Researcher: The target is a type II toxin-antitoxin system RelE/ParE family toxin: MLSGEVERWYAGLSESELAQADQALDRLTAEGITLGMPHNRYLSEKLWELRFRCGQVNQRITYTADPDRQLVTLTTFRKQRQNERNEITRARKALRRHQTKKG

The starting binder is a nanobody: EVQLLESGGGEVQPGGSLRLSCAASGFTFSDYEMSWYRQAPGKQREWVSTILEGGITLYAESVKGRFTISRDNAKNTLYLQMSSLRAEDTAVYYCAAYHEDEITGEISGYWGQGTLVTVKP

Modelled complex:
């Protein structure tokens, strides 16, 4: 299930970028919470980061699993040398916001 | 050829400490994200800690405050300092390495063979 930020990013992809994004998202959908290194990494126990190439960029999508085991995307960004701390923080805030809406 | 060789495992009393090491070769260590995972008998492998190429550290909630991940890029070595050990920390601990080429986007992931940590009841 794509969130607003990720859905907007997805809608803007070229055909070739879309094919790459679909391949990564299909892998995530097929494997669910069992997806592992090197295709994802943990940011915390319920927060993961999907890693894939999309066009000319190394793209990331952060996601969580709801209690009903449904995967929910949160943020997306291009990996850059200096953006890791800011993007980890942003993903954690998005997770907290998602959890607050549910409860 | 990439090699990850864990060491430092052994038996320890509850409340004790151990330091695990992972000696890396066959790649530019400073470019890699490094992690520790563990697997207890009969359980799935679980994430323990990660240190990014830039030094940011991340921890699973169950080990936060008790374990410290670090790296020495000059020695191509990843460390896990474990303290306040508990019976539930008993597991085979695995070193893992991840890299993503900035130009090609090629993703690489490698695992070590593991080192056993046993916390006696």
């Amino acid at each position: 299930m794509l969130s607003g930020e990720v859905e907007r990013w997805y809608a803007g992809l070229s055909e070739s970028e879309l094919a790459q994004a679909d391949q990564a998202l299909d892998r995530l959908t097929a494997e669910g919470i069992t997806l592992g290194m090197p295709h994802n990494r943990y940011l915390s126990e319920k927060l993961w980061e999907l890693r894939f190439r999309c066009g000319q960029v190394n793209q990331r999508i952060t996601y969580t699993a709801d209690p009903d085991r449904q995967l929910v995307t949160l943020t997306t960004f291009r990996k850059q040398r200096q953006n890791e701390r800011n993007e980890i923080t942003r993903a954690r805030k998005a997770l907290r916001r998602h959890q607050t809406k549910k409860g | 050829e990439v090699q990850l060789l864990e060491s430092g495992g052994g038996e320890v009393q509850p409340g004790g400490s151990l330091r695990l090491s992972c000696a890396a070769s066959g790649f530019t260590f400073s470019d890699y994200e490094m992690s520790w995972y563990r697997q207890a008998p009969g359980k799935q492998r679980e994430w323990v800690s990660t240190i990014l190429e830039g030094g940011i550290t991340l921890y699973a909630e169950s080990v936060k405050g008790r374990f410290t991940i670090s790296r020495d890029n000059a020695k191509n070595t990843l460390y896990l300092q474990m303290s306040s050990l508990r019976a539930e920390d008993t597991a085979v601990y695995y070193c893992a390495a991840y890299h993503e080429d900035e130009i090609t986007g090629e993703i690489s992931g490698y695992w070590g063979q593991g080192t056993l940590v046993t916390v006696k009841p």

Where do they meet?

Modeller: The site spans target strand residues, including R41, L43, R51, R53, N58 and R60, loop residues such as M37 and P38, and helical E84 and R85. Numbering is sequential along each chain, with no antibody scheme. All structures and binding outcomes here are computed, and none has been measured.

Researcher: Would L52S, in CDR2, hurt the binder's grip?

Modeller: No, it is predicted to improve it. Leucine rests against target R41 and E84, whereas serine hydrogen-bonds to E84. A small polar group seems to suit these charged surroundings, even though binder Y98 loses its hydrogen bond to target R51. This variant becomes the template, the design that further mutations build on and are compared with.

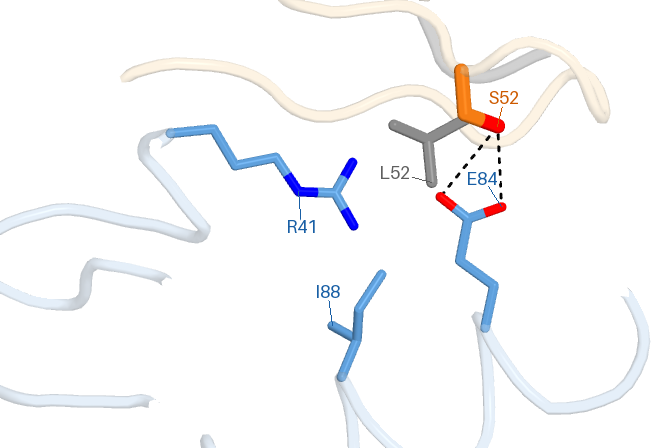
L52S with target R41, E84 and I88, showing the old side chain in gray, the new in orange and target residues in blue. Only one of the repeated predictions is pictured each time, with dashes for its possible hydrogen bonds; the description keeps to bonds found in a majority of the models.

Researcher: Could D101E, in CDR3, boost binding?

Modeller: No, predicted binding stays about level, so the template keeps aspartate. Both residues hydrogen-bond to target N58 through the backbone, which may be why side-chain length matters little. Binder E102 adds a backbone bond to N58 without evident benefit.

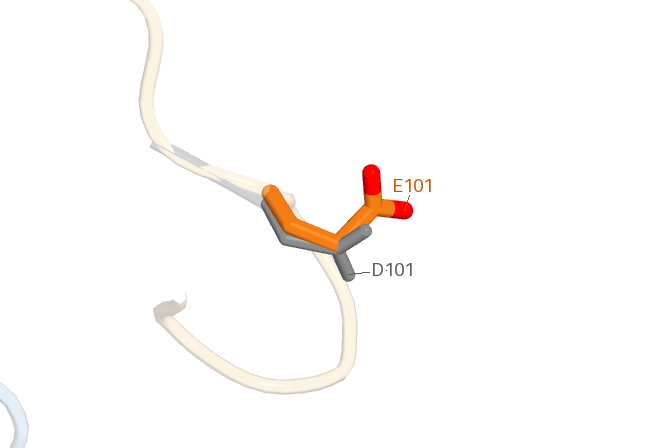
D101E, with no target residue near enough to draw.

Researcher: Does E33D, in CDR1, leave affinity intact?

Modeller: No, predicted affinity drops. The shorter acid keeps the salt bridges to target R41 and R51 and avoids the like charge of target E84, while binder Y98 regains its bond to R51. These contacts don't explain the loss. Glutamate stays.

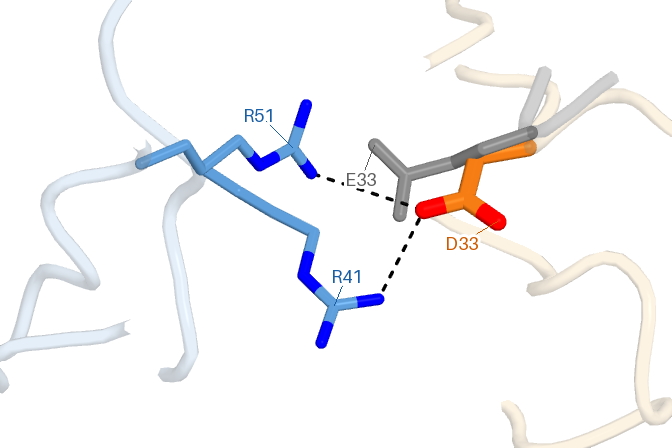
E33D with target R41 and R51.

Researcher: Would Y110M, in CDR3, loosen the grip?

Modeller: No, binding is expected to hold steady. Either side chain only grazes target M37, so there is probably little to gain or lose. The bond from binder Y98 to target R51 returns here too, but the template is unchanged.

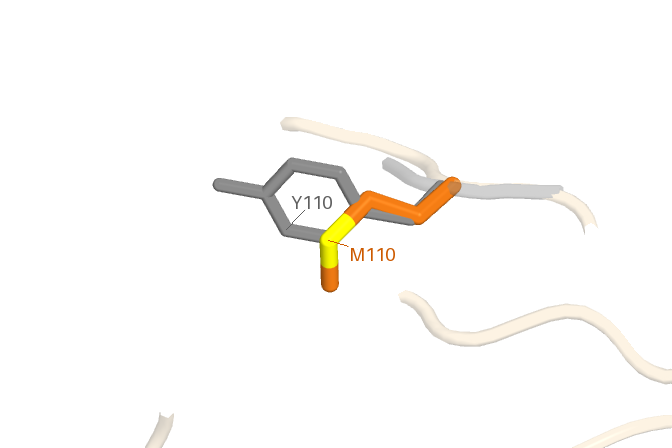
Y110M, with no target residue near enough to draw.

Researcher: Could D101N strengthen binding?

Modeller: No, computed binding is much the same, and the mutation is set aside. The amide removes a negative charge but keeps the backbone bond to target N58, again suggesting that the main chain does the work here.

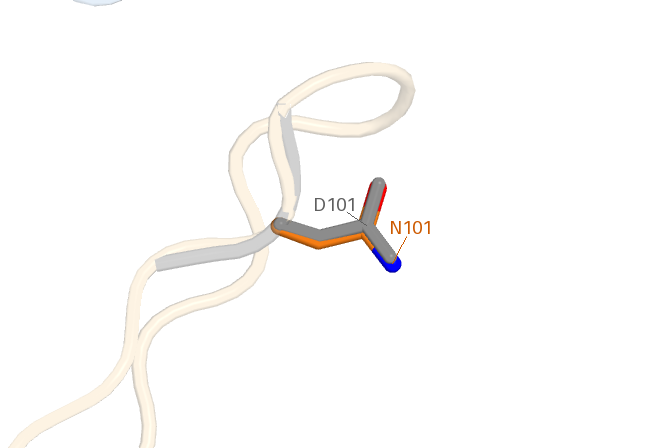
D101N, with no target residue close enough to show.

Researcher: Does Y98F, in CDR3, preserve affinity?

Modeller: No, predicted affinity falls sharply. Tyrosine lies against target P38 and R51; without the hydroxyl, the ring keeps only P38. Binder A96 and W111 also lose target M37, and binder W47 loses target S44. New contacts from binder L58 to target R41 and binder E61 to target Y42 apparently cannot offset that rearrangement.

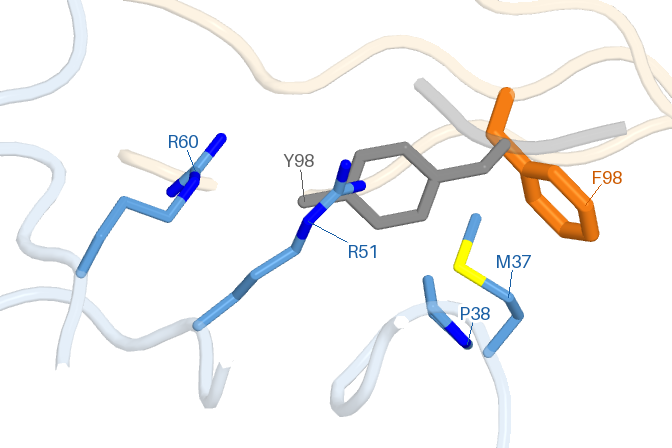
Y98F with target M37, P38, R51 and R60.

Researcher: Would Y98I weaken the binder's hold?

Modeller: No, modelled binding holds steady, although binder E102 loses its backbone bond to target R53. Isoleucine sits against target M37 and P38, while binder I107 takes over the packing against target R51. The hydroxyl is thus dispensable, and keeping R51 covered may be what separates this variant from Y98F. The template retains tyrosine.

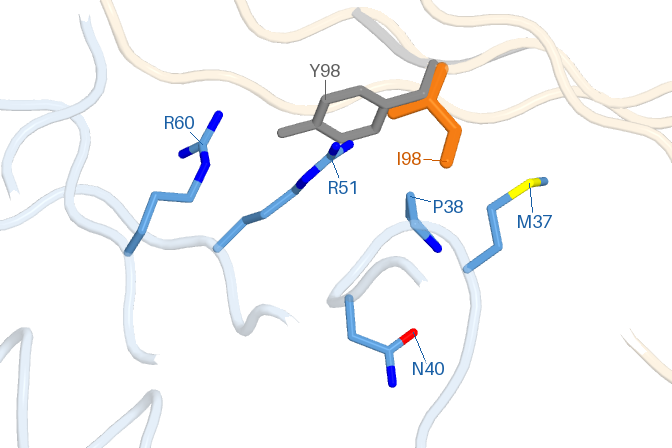
Y98I with target M37, P38, N40, R51 and R60.

Researcher: Could S52F raise affinity?

Modeller: No, the prediction is far worse. Phenylalanine cannot make serine's hydrogen bond to target E84, and its ring may crowd this charged spot. That is only an inference, since the variant cannot be placed reliably on the target.

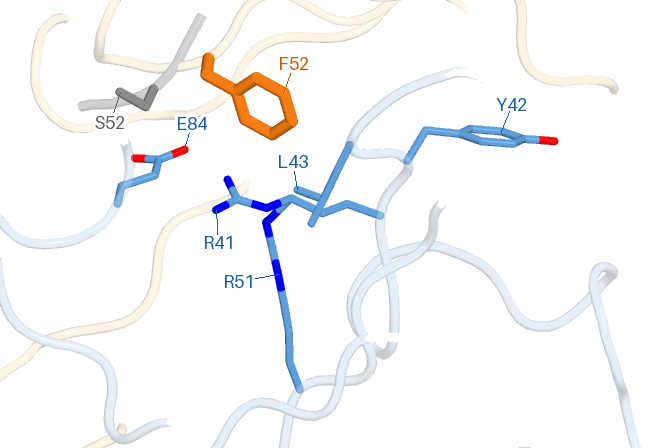
S52F with target R41, Y42, L43, R51 and E84.

Researcher: Does S52T leave binding intact?

Modeller: No, predicted binding weakens. Threonine also has a hydroxyl, yet it touches target E84 without the hydrogen bond. Its extra methyl may hinder the necessary orientation. Serine stays.

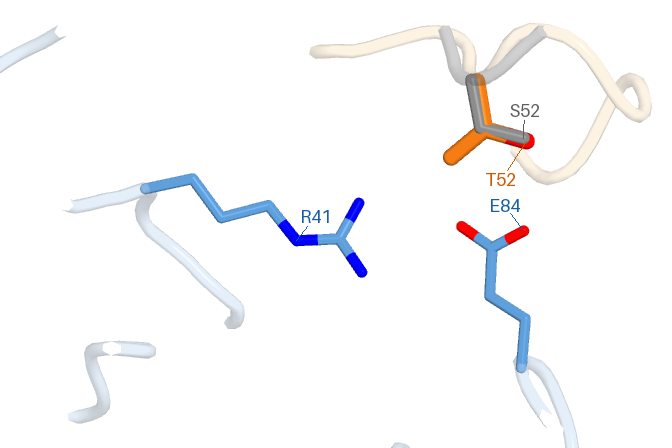
S52T with target R41 and E84.

Researcher: Would E100D, in CDR3, hurt the grip?

Modeller: No, it is predicted to tighten it, and D100 joins S52 in the template. Both acids contact target N58 and form a salt bridge with target R60. The shorter chain may hold that arrangement with less flexibility to lose, though the contacts themselves show no difference.

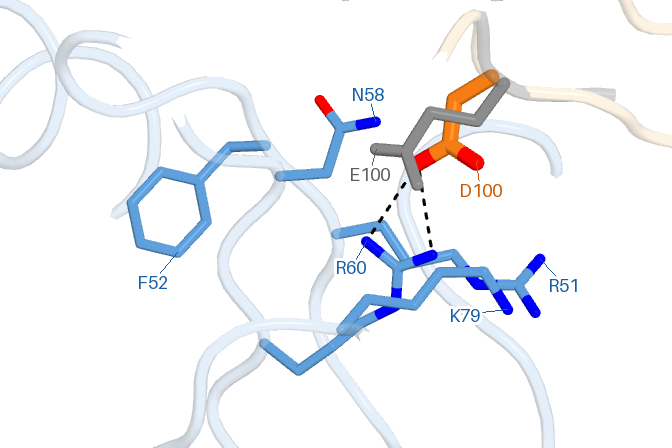
E100D with target R51, F52, N58, R60 and K79.

Researcher: Could D100S boost binding?

Modeller: No, it greatly reduces predicted binding. Serine hydrogen-bonds to target N58 but gives up the salt bridge to target R60. Binder D101, E102 and I103 lose their backbone bonds to target N58 and R53, although binder T104 gains one to R53. The acid plausibly anchors this loop, and it stays.

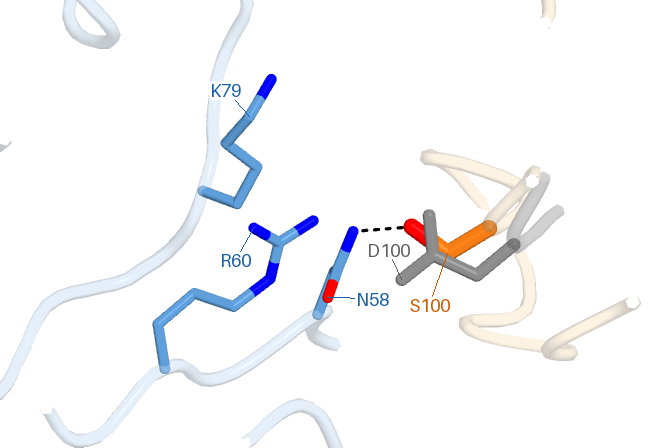
D100S with target N58, R60 and K79.

Researcher: Does L58H, in CDR2, maintain affinity?

Modeller: No, it fares far worse in the prediction. Leucine makes a hydrophobic contact with target L43, which the more polar histidine may serve poorly. No trustworthy model of the complex emerges, so the cause is uncertain.

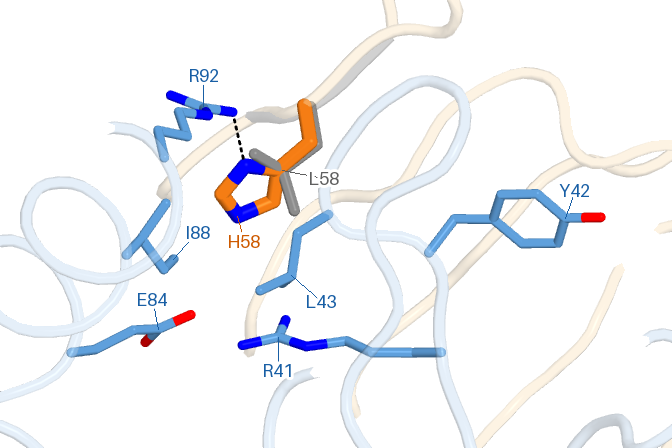
L58H with target R41, Y42, L43, E84, I88 and R92.

Researcher: Would G109W, in CDR3, weaken the hold?

Modeller: No, modelled binding improves, and W109 enters the template. Glycine scarcely reaches target M37, whereas tryptophan lies against both M37 and P38. Covering that nonpolar patch probably outweighs a new close approach between two acids, binder E53 and target E84.

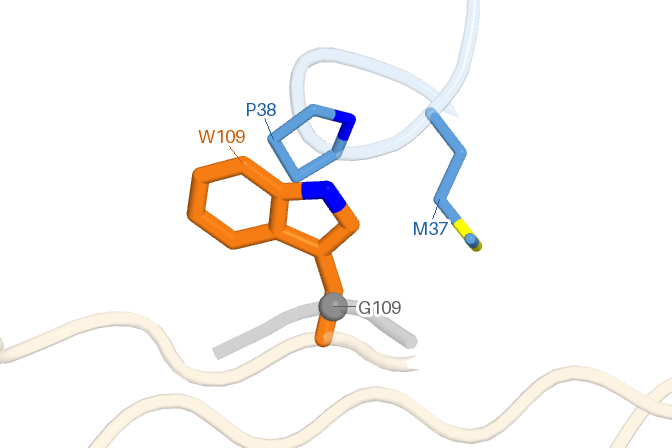
G109W with target M37 and P38.

Researcher: Could D100S increase affinity with W109 present?

Modeller: No, predicted affinity falls, so aspartate remains. Serine again trades the salt bridge with target R60 for a hydrogen bond to target N58. Binder E102 loses its backbone bond to target R53 as binder T104 gains one, and binder I56 reaches target I88. The gains do not seem to replace the charge.

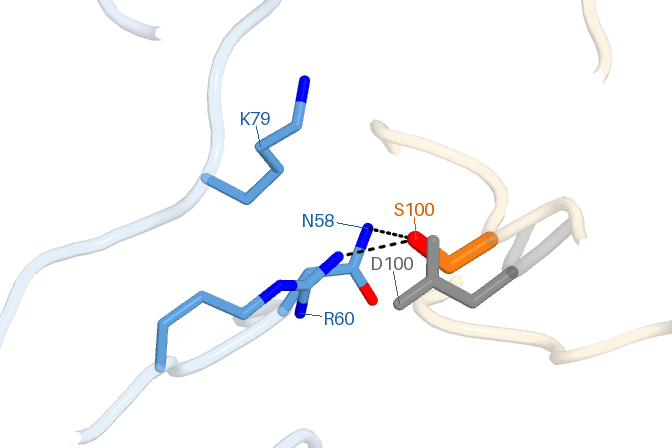
D100S with target N58, R60 and K79.

Researcher: Does I103Y, in CDR3, leave affinity intact?

Modeller: Yes, computed affinity is about the same. The bond to target R53 comes from the backbone, which tyrosine supplies just as isoleucine does. The template keeps isoleucine.

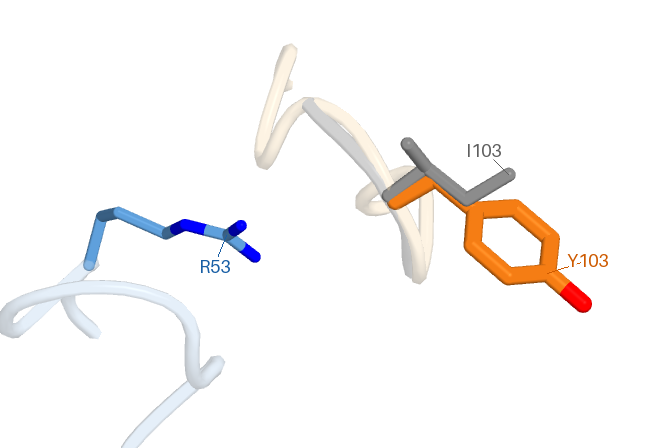
I103Y with target R53.

Researcher: Would L58Y hurt the binder's grip?

Modeller: No, binding is expected to hold steady, and leucine stays. Tyrosine keeps target L43, reaches target R41 and I88, and hydrogen-bonds to target E84, yet these extra contacts bring no clear gain. Since this larger ring fits, size alone is unlikely to explain the histidine result.

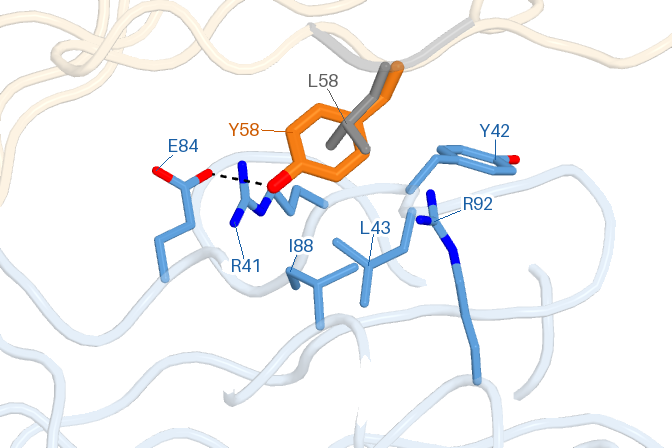
L58Y with target R41, Y42, L43, E84, I88 and R92.

Researcher: Which design comes out best overall?

Modeller: The one carrying L52S, E100D and G109W, which has a confidently modelled interface and is predicted to bind far better than the start: EVQLLESGGGEVQPGGSLRLSCAASGFTFSDYEMSWYRQAPGKQREWVSTISEGGITLYAESVKGRFTISRDNAKNTLYLQMSSLRAEDTAVYYCAAYHDDEITGEISWYWGQGTLVTVKP

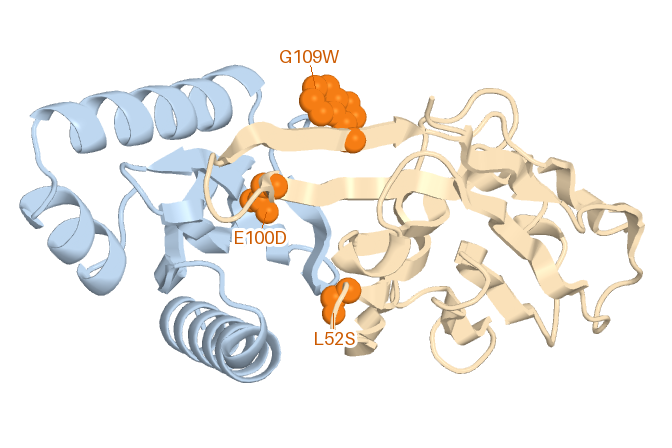
The final complex, with the target in pale blue, the binder in pale orange and the side chains from L52S, E100D and G109W as orange spheres.

Researcher: What does this target want from a binder?

Modeller: The predictions favor acids of particular lengths facing its arginines: glutamate at binder 33 for target R41 and R51, and aspartate at binder 100 for target R60. They favor a small hydrogen-bonding serine at binder 52 for target E84, and a broad tryptophan at binder 109 over target M37 and P38. On the binder, tyrosine or isoleucine serves at 98, and leucine or tyrosine at 58. Positions 101 and 103, which bond through the backbone, tolerate the changes tried, as does peripheral 110. The predictions argue against shortening the acid at 33, removing the charge at 100, enlarging 52, or placing histidine at 58 or phenylalanine at 98.